Designing a minibinder against a cupin 2 barrel domain-containing protein from Halococcus

Target sequence: MSYTKVNYEETESTQGLHFLRDPLGCEDHGVSVLDAEPNWDGFEHDHADEGEEEVYVLVDGAATITVDDEDVAMDVGDAVRVSPGTTRQITTGDEGAQFVITGAP

Starting binder sequence: DVKNYTEKELEEKHEEIMDLAKAWYKKNPGASHMDVIKKVEELADEYGFSPKNTRDVVQLMAFWLAVH

Modelled complex:
Amino acid sequence: MSYTKVNYEETESTQGLHFLRDPLGCEDHGVSVLDAEPNWDGFEHDHADEGEEEVYVLVDGAATITVDDEDVAMDVGDAVRVSPGTTRQITTGDEGAQFVITGAP
Amino acid sequence: DVKNYTEKELEEKHEEIMDLAKAWYKKNPGASHMDVIKKVEELADEYGFSPKNTRDVVQLMAFWLAVH
């Protein structure tokens, strides 16, 4: 049975966001790692046009994800699902944060 | 020099740049995600975006690419 393994640190990235879909050859979902700096303000966005749900899993550091103007504090191990039409914005404090982000369809 | 856009104008220009970059990507399926980021940077430059506005629209595209 075939598999593909990559380390996110070996993939291309921009602004701390490392893209894993293409290196892994995923066909039915996407996955990325966000390595966010201390005191980082992510851009507020949504996925209403694409109809994708997303899950943000915090794996290191600490962050806040703001969902439709509600601040949700996240610690390591927390996961937040955000529906496609819901706006979201990640902000970090002095420690920064690392996320795994998945989305589908 | 950079152009001064209102918030409403920036929202419209973000949508335009995103649409153009997505259309370009569909025509260039061999392109990498970083090639798409470069395309967005080129479009932002053509639109006269400040460095901050360029960073914002690049991040918007990056979050789209994060699951595509």

All structures and outcomes described here come from computation, and none was measured.

Variant 1. The replacement p.Arg55Ser changed a residue in the binder's third helix that made a backbone hydrogen bond to target Gln15. Predicted binding was unchanged, so the starting design remained the running best. Serine also hydrogen-bonded to Gln15, suggesting that the long arginine side chain was dispensable.

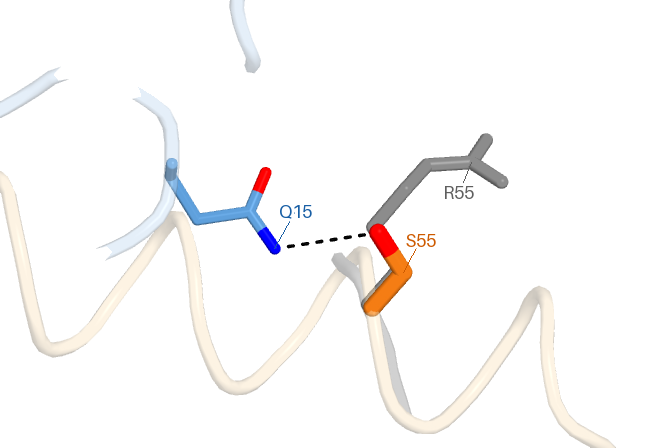
The p.Arg55Ser site beside target Gln15, with the old side chain in gray, the new one in orange and target residues in blue. Dashes in these pictures mark polar contacts in a single prediction; some don't hold up in repeat predictions, and the text doesn't count them.

Variant 2. Binder Ala62, in the same helix, only grazed target Thr14, Leu17 and Phe19. With p.Ala62Glu, computed binding went down, and the variant was dropped. The glutamate could not be placed reliably, so any explanation is tentative, but a negative charge may sit poorly beside these largely nonpolar side chains.

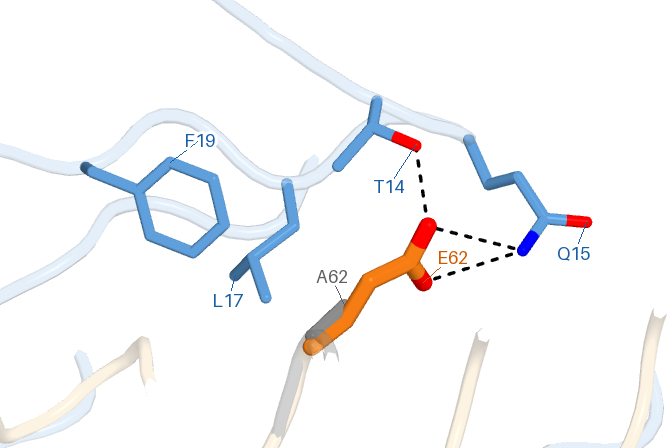
Close-up of p.Ala62Glu with target Thr14, Gln15, Leu17 and Phe19.

Variant 3. The binder's C-terminal His68 lay against target Glu50 and Glu52, hydrogen-bonded to Glu52 and made a backbone hydrogen bond to Arg21. The replacement p.His68Lys improved predicted binding and entered the running best. Lysine lost the Arg21 bond but formed salt bridges with Glu50 and Glu52, while binder Lys22 switched its salt bridge from target Glu50 to Asp49. A full positive charge probably suited this acidic loop better than a mostly neutral histidine.

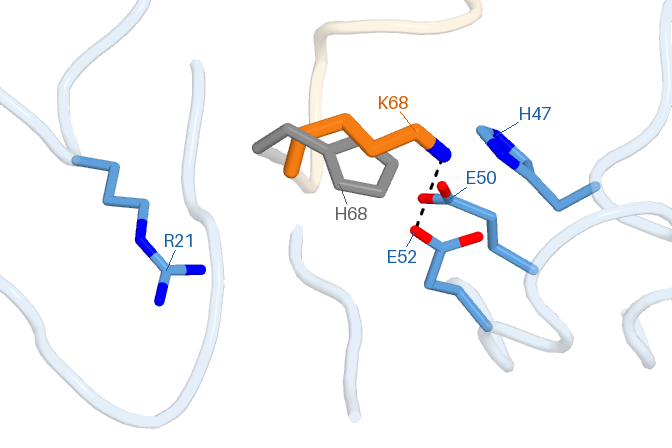
Close-up of p.His68Lys with target Arg21, His47, Glu50 and Glu52.

Variant 4. Next came p.Leu60Arg, at a third-helix position of the binder that had only marginal contact with target Glu44 and His45. It was predicted to be tolerated, and the running best kept leucine. Arginine rested against target Phe43 but formed no salt bridge with Glu44, so its charge apparently went unused.

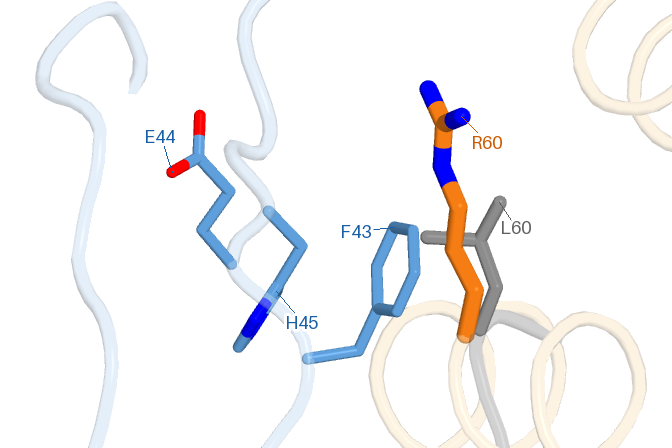
Close-up of p.Leu60Arg with target Phe43, Glu44 and His45.

Variant 5. The replacement p.Ala62Asp returned to the binder alanine that skimmed target Thr14, Leu17 and Phe19. This variant was expected to be a weaker binder and was set aside. Aspartate hydrogen-bonded to target Thr14 and Gln15, but binder Ile37 lost contact with Thr14, and Lys22 lost its salt bridge. As with glutamate, the cost of shielding an acid from water may have outweighed any gain.

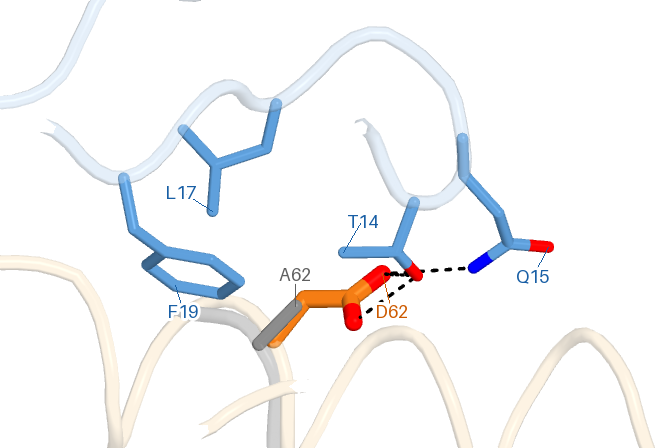
Close-up of p.Ala62Asp with target Thr14, Gln15, Leu17 and Phe19.

Variant 6. Binder Phe63, also in the third helix, nestled against target Leu34, Trp40 and His45. After p.Phe63Asn, predicted binding was unchanged, and the running best stood. Asparagine retained only the His45 contact, which suggests that the large ring had contributed less than its contacts implied.

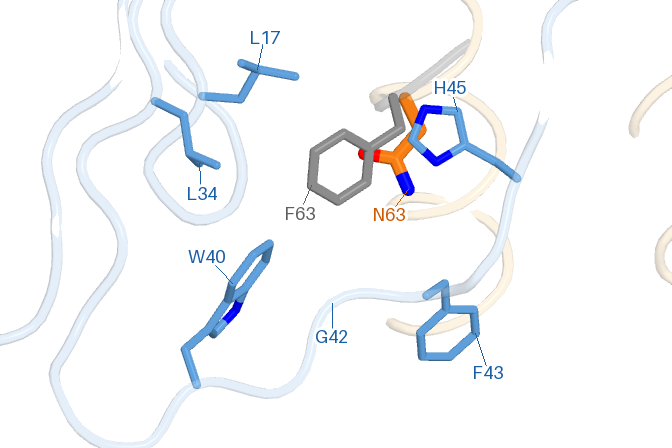
Close-up of p.Phe63Asn with target Leu17, Leu34, Trp40, Phe43 and His45.

Variant 7. The same binder ring, next to target Leu34, Trp40 and His45, was exchanged in p.Phe63Leu. Computed binding went up, and this variant became the running best. Leucine touched target Phe43 and His45, and nearby binder residues made new contacts, Val58 with target Gln15 and Ala62 with Leu17. A smaller side chain that stayed hydrophobic, unlike asparagine, may have let the helix settle more snugly.

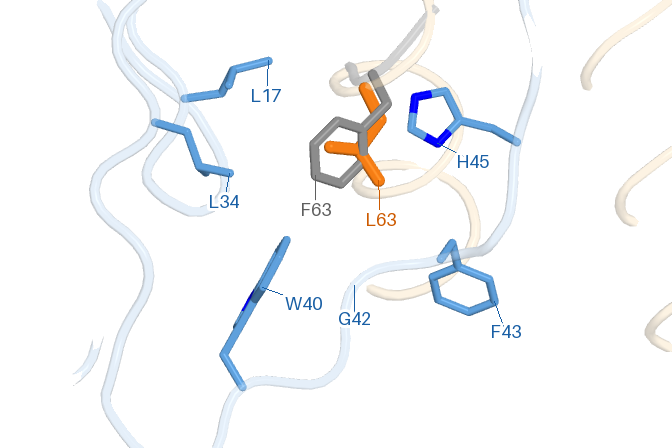
Close-up of p.Phe63Leu with target Leu17, Leu34, Trp40, Phe43 and His45.

Variant 8. Binder Ala62, now resting on target Leu17, was changed by p.Ala62Thr. The replacement was predicted to be tolerated and was not carried forward. Threonine kept the Leu17 contact and added target Thr14. Since the similarly sized aspartate had fared worse, charge seemed a likelier problem here than modest bulk.

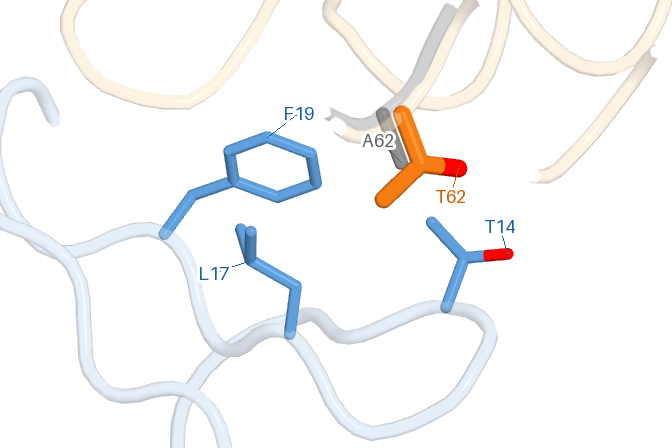
Close-up of p.Ala62Thr with target Thr14, Leu17 and Phe19.

Variant 9. In the binder's first helix, Lys26 scarcely reached target Glu50. The replacement p.Lys26Arg left predicted binding unchanged, and lysine stayed. Arginine found no lasting partner on the target, consistent with a position at the fringe of the interface.

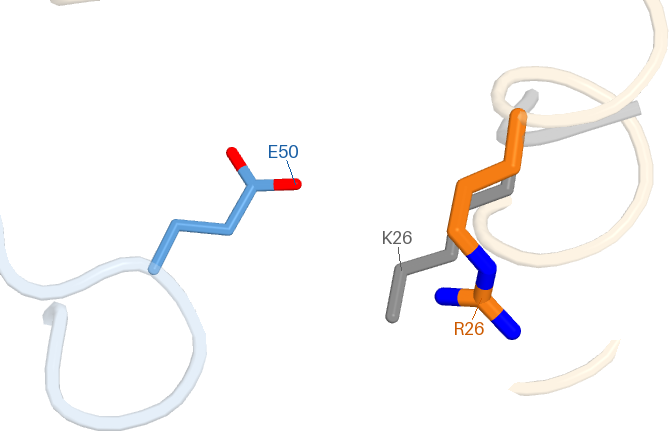
Close-up of p.Lys26Arg with target Glu50.

Variant 10. The replacement p.Lys68His restored the binder's original terminal residue in place of the lysine that bridged to target Glu50 and Glu52. Predicted binding was reduced, so the running best kept Lys68. Histidine regained its hydrogen bonds to target Arg21 and Glu52 but made no salt bridges. Lysine's advantage therefore held with Leu63 present, again pointing to the value of charge pairing.

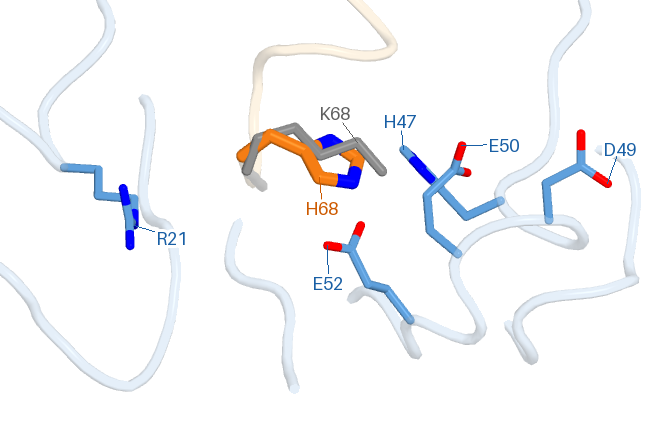
Close-up of p.Lys68His with target Arg21, Asp49, Glu50 and Glu52.

Variant 11. Near the end of the third helix, binder Ala66 touched target Ile101 and made a backbone hydrogen bond to Ser32. With p.Ala66Gly, computed binding held steady, and the running best stayed as it was. Glycine lost the Ile101 contact but kept the hydrogen bond, which needs no side chain. New contacts from binder Val67 to target Gly30 and Val31 may have offset the missing methyl group.

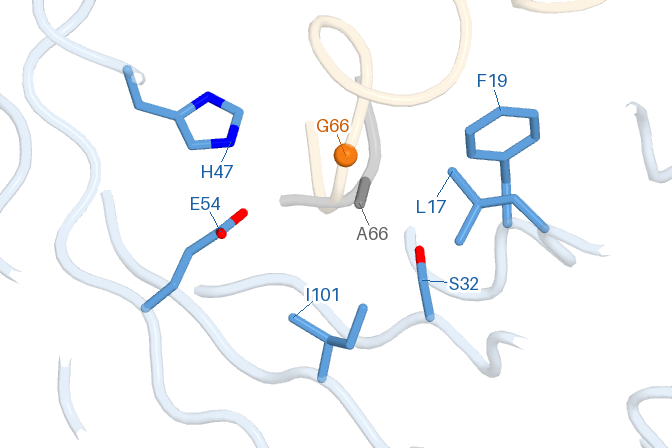
Close-up of p.Ala66Gly with target Leu17, Phe19, Ser32 and Ile101.

Variant 12. The replacement p.Lys68Arg put a different positive side chain where the binder paired with target Glu50 and Glu52. It was predicted to be damaging and was discarded. Arginine formed a salt bridge with Glu52 but merely lay against Glu50. Charge alone was evidently not enough, and lysine's compact amino group may fit between the glutamates better than a broad, flat guanidinium group.

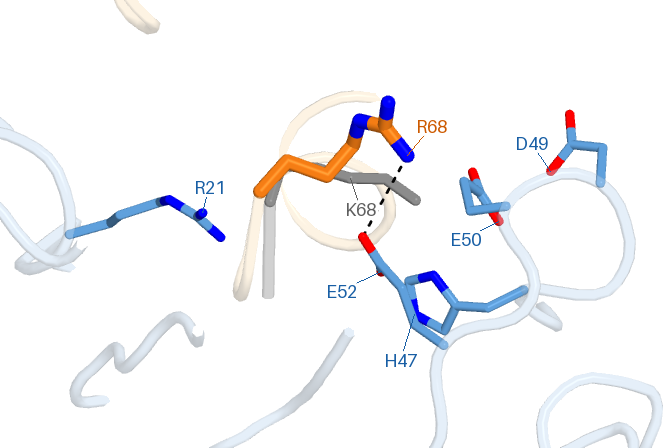
Close-up of p.Lys68Arg with target Arg21, Asp49, Glu50 and Glu52.

Variant 13. Binder Leu60, which brushed target Phe43, Glu44 and His45, was the site of p.Leu60Met. Predicted binding was unchanged, and the replacement was not kept. Methionine settled against Phe43 while binder His14 lost contact with that ring, perhaps an even trade.

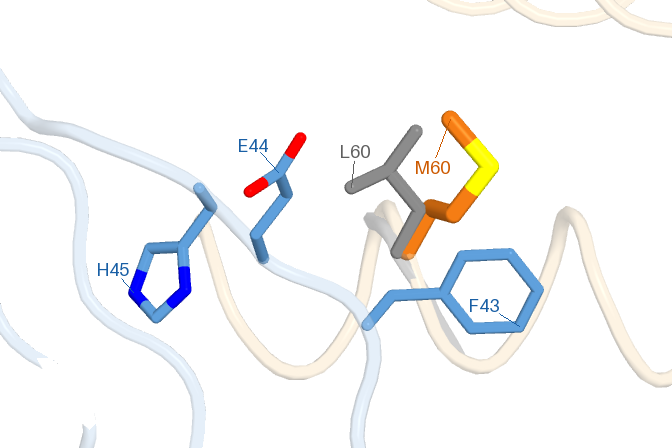
Close-up of p.Leu60Met with target Phe43, Glu44 and His45.

Variant 14. The replacement p.Leu65Ala shortened a third-helix side chain of the binder that leaned on target Phe19. The result was expected to be a weaker binder, so Leu65 was retained. Alanine still touched Phe19, but a lone methyl group presumably covered much less of the hydrophobic ring. Binder Val58 and Ala62 also lost their contacts with target Gln15 and Leu17.

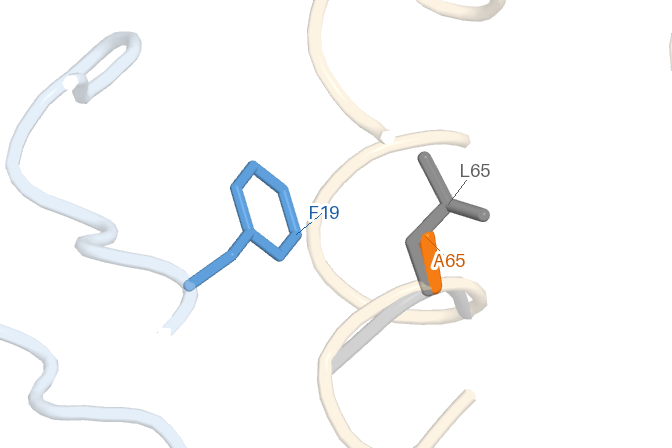
Close-up of p.Leu65Ala with target Phe19.

Variant 15. In p.Lys68Tyr, an aromatic residue replaced the binder lysine paired with target Glu50 and Glu52. Computed binding went down sharply, leaving the running best in place. Tyrosine made only glancing contact with target Arg21 and Glu52, and binder Lys22 and Trp64 lost their polar links to Asp49. A bulky neutral ring probably had little to offer this acidic loop.

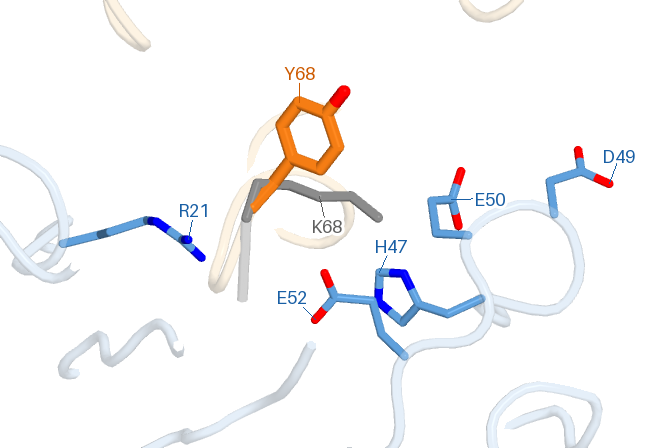
Close-up of p.Lys68Tyr with target Arg21, Asp49, Glu50 and Glu52.

Variant 16. The replacement p.Lys68Trp put a larger ring at the same binder position, where lysine bridged to target Glu50 and Glu52. Predicted binding was greatly reduced, and the variant was dropped. Tryptophan lay against Glu50 without engaging Glu52. As with tyrosine, lost charge and added bulk likely acted together.

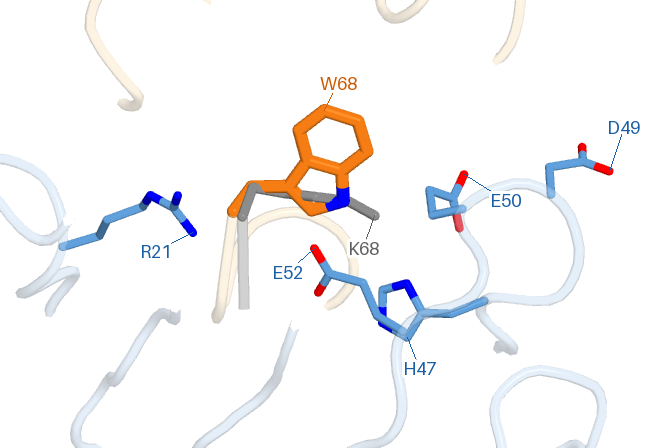
Close-up of p.Lys68Trp with target Arg21, Asp49, Glu50 and Glu52.

Variant 17. Binder Val67, just beyond the third helix, sat among target His47, Glu52, Glu54, Ile101, Thr102 and Gly103. The replacement p.Val67Tyr was predicted to be severely damaging and was not adopted. Tyrosine kept most of these neighbors and added a hydrogen bond to His47 and a main-chain bond with target Gly30. However, binder His14, Lys22 and Met34 lost contacts with target Phe43, Asp49 and Thr14, respectively. The ring may have been too large for the pocket, shifting the rest of the binder.

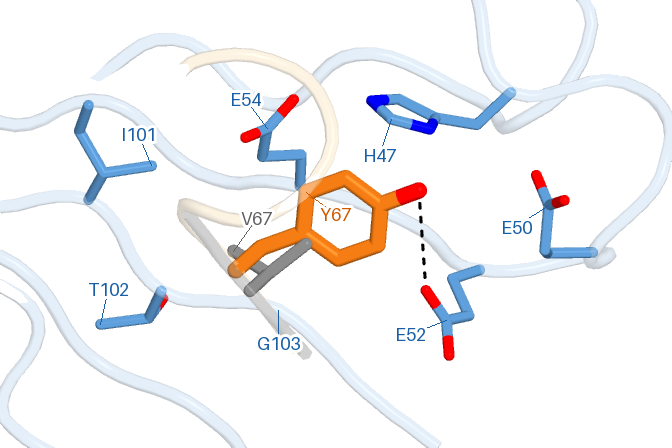
Close-up of p.Val67Tyr with target His47, Glu52, Glu54, Ile101, Thr102 and Gly103.

Variant 18. With p.Lys68Leu, an aliphatic side chain took the place of the binder lysine that engaged target Glu50 and Glu52. Computed binding fell, and Lys68 stayed in the running best. Leucine touched Glu52 but could not form salt bridges. The loss was smaller than with tyrosine or tryptophan, consistent with bulk adding to the cost of removing the charge.

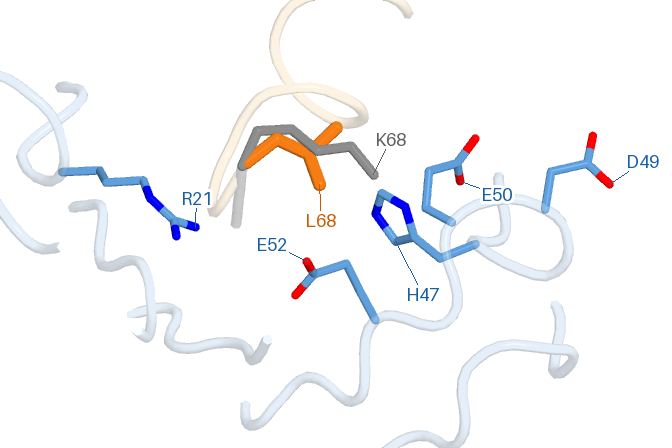
Close-up of p.Lys68Leu with target Arg21, Asp49, Glu50 and Glu52.

Variant 19. Binder Leu60, still in faint contact with target Phe43, Glu44 and His45, was changed by p.Leu60His. The replacement was predicted to be advantageous and joined the running best. Histidine rested against Phe43, and binder Gln59 regained a hydrogen bond to target Gln15. Ring-to-ring contact may have helped, but arginine and methionine had also reached Phe43 without benefit, so the contacts alone did not explain the gain.

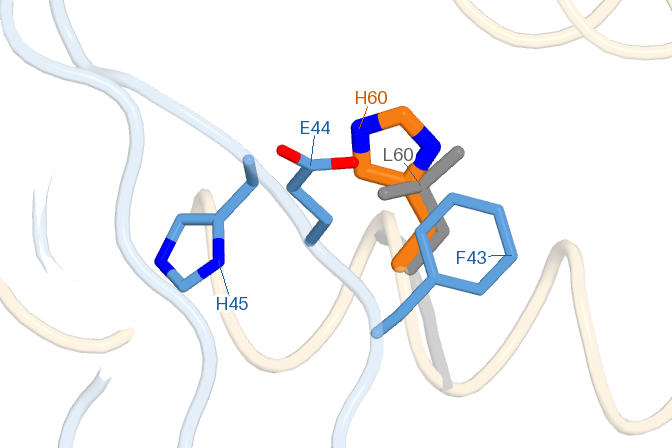
Close-up of p.Leu60His with target Phe43, Glu44 and His45.

The best design overall combined p.His68Lys, p.Phe63Leu and p.Leu60His. Its interface was modelled with confidence, and it was expected to be a much stronger binder than the starting design.

Final binder sequence: DVKNYTEKELEEKHEEIMDLAKAWYKKNPGASHMDVIKKVEELADEYGFSPKNTRDVVQHMALWLAVK

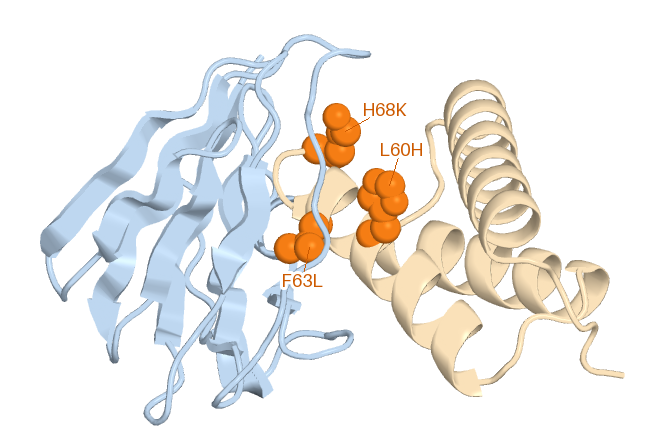
The whole final complex, with the target in pale blue, the binder in pale orange and the side chains that differ from the start as orange spheres.

The predictions favored an interface carried mainly by the binder's third helix and short tail. At binder position 68 they favored lysine, paired with target Glu50 and Glu52, over every alternative tried, including arginine. Position 67 did far better with compact valine than with tyrosine in the pocket around target Glu54 and Ile101 to Gly103. Leucine was preferred at position 65, covering target Phe19, and at position 63, against Trp40, Phe43 and His45. Histidine did best at position 60, beside target Phe43, while position 62 suited small uncharged residues such as alanine or threonine.

Binder positions 26, 55 and 66 accepted the replacements tried with no predicted gain. Binder Gln59 against target Gln15 and Phe43, Lys22 and Trp64 at the acidic loop, and His33, Met34 and Ile37 around Thr14 and Phe19 also lined the interface, but were never varied. The changes to avoid, according to the predictions, were acids at binder position 62, trimming Leu65 to alanine and, above all, large aromatic side chains at positions 67 and 68, even where they added hydrogen bonds.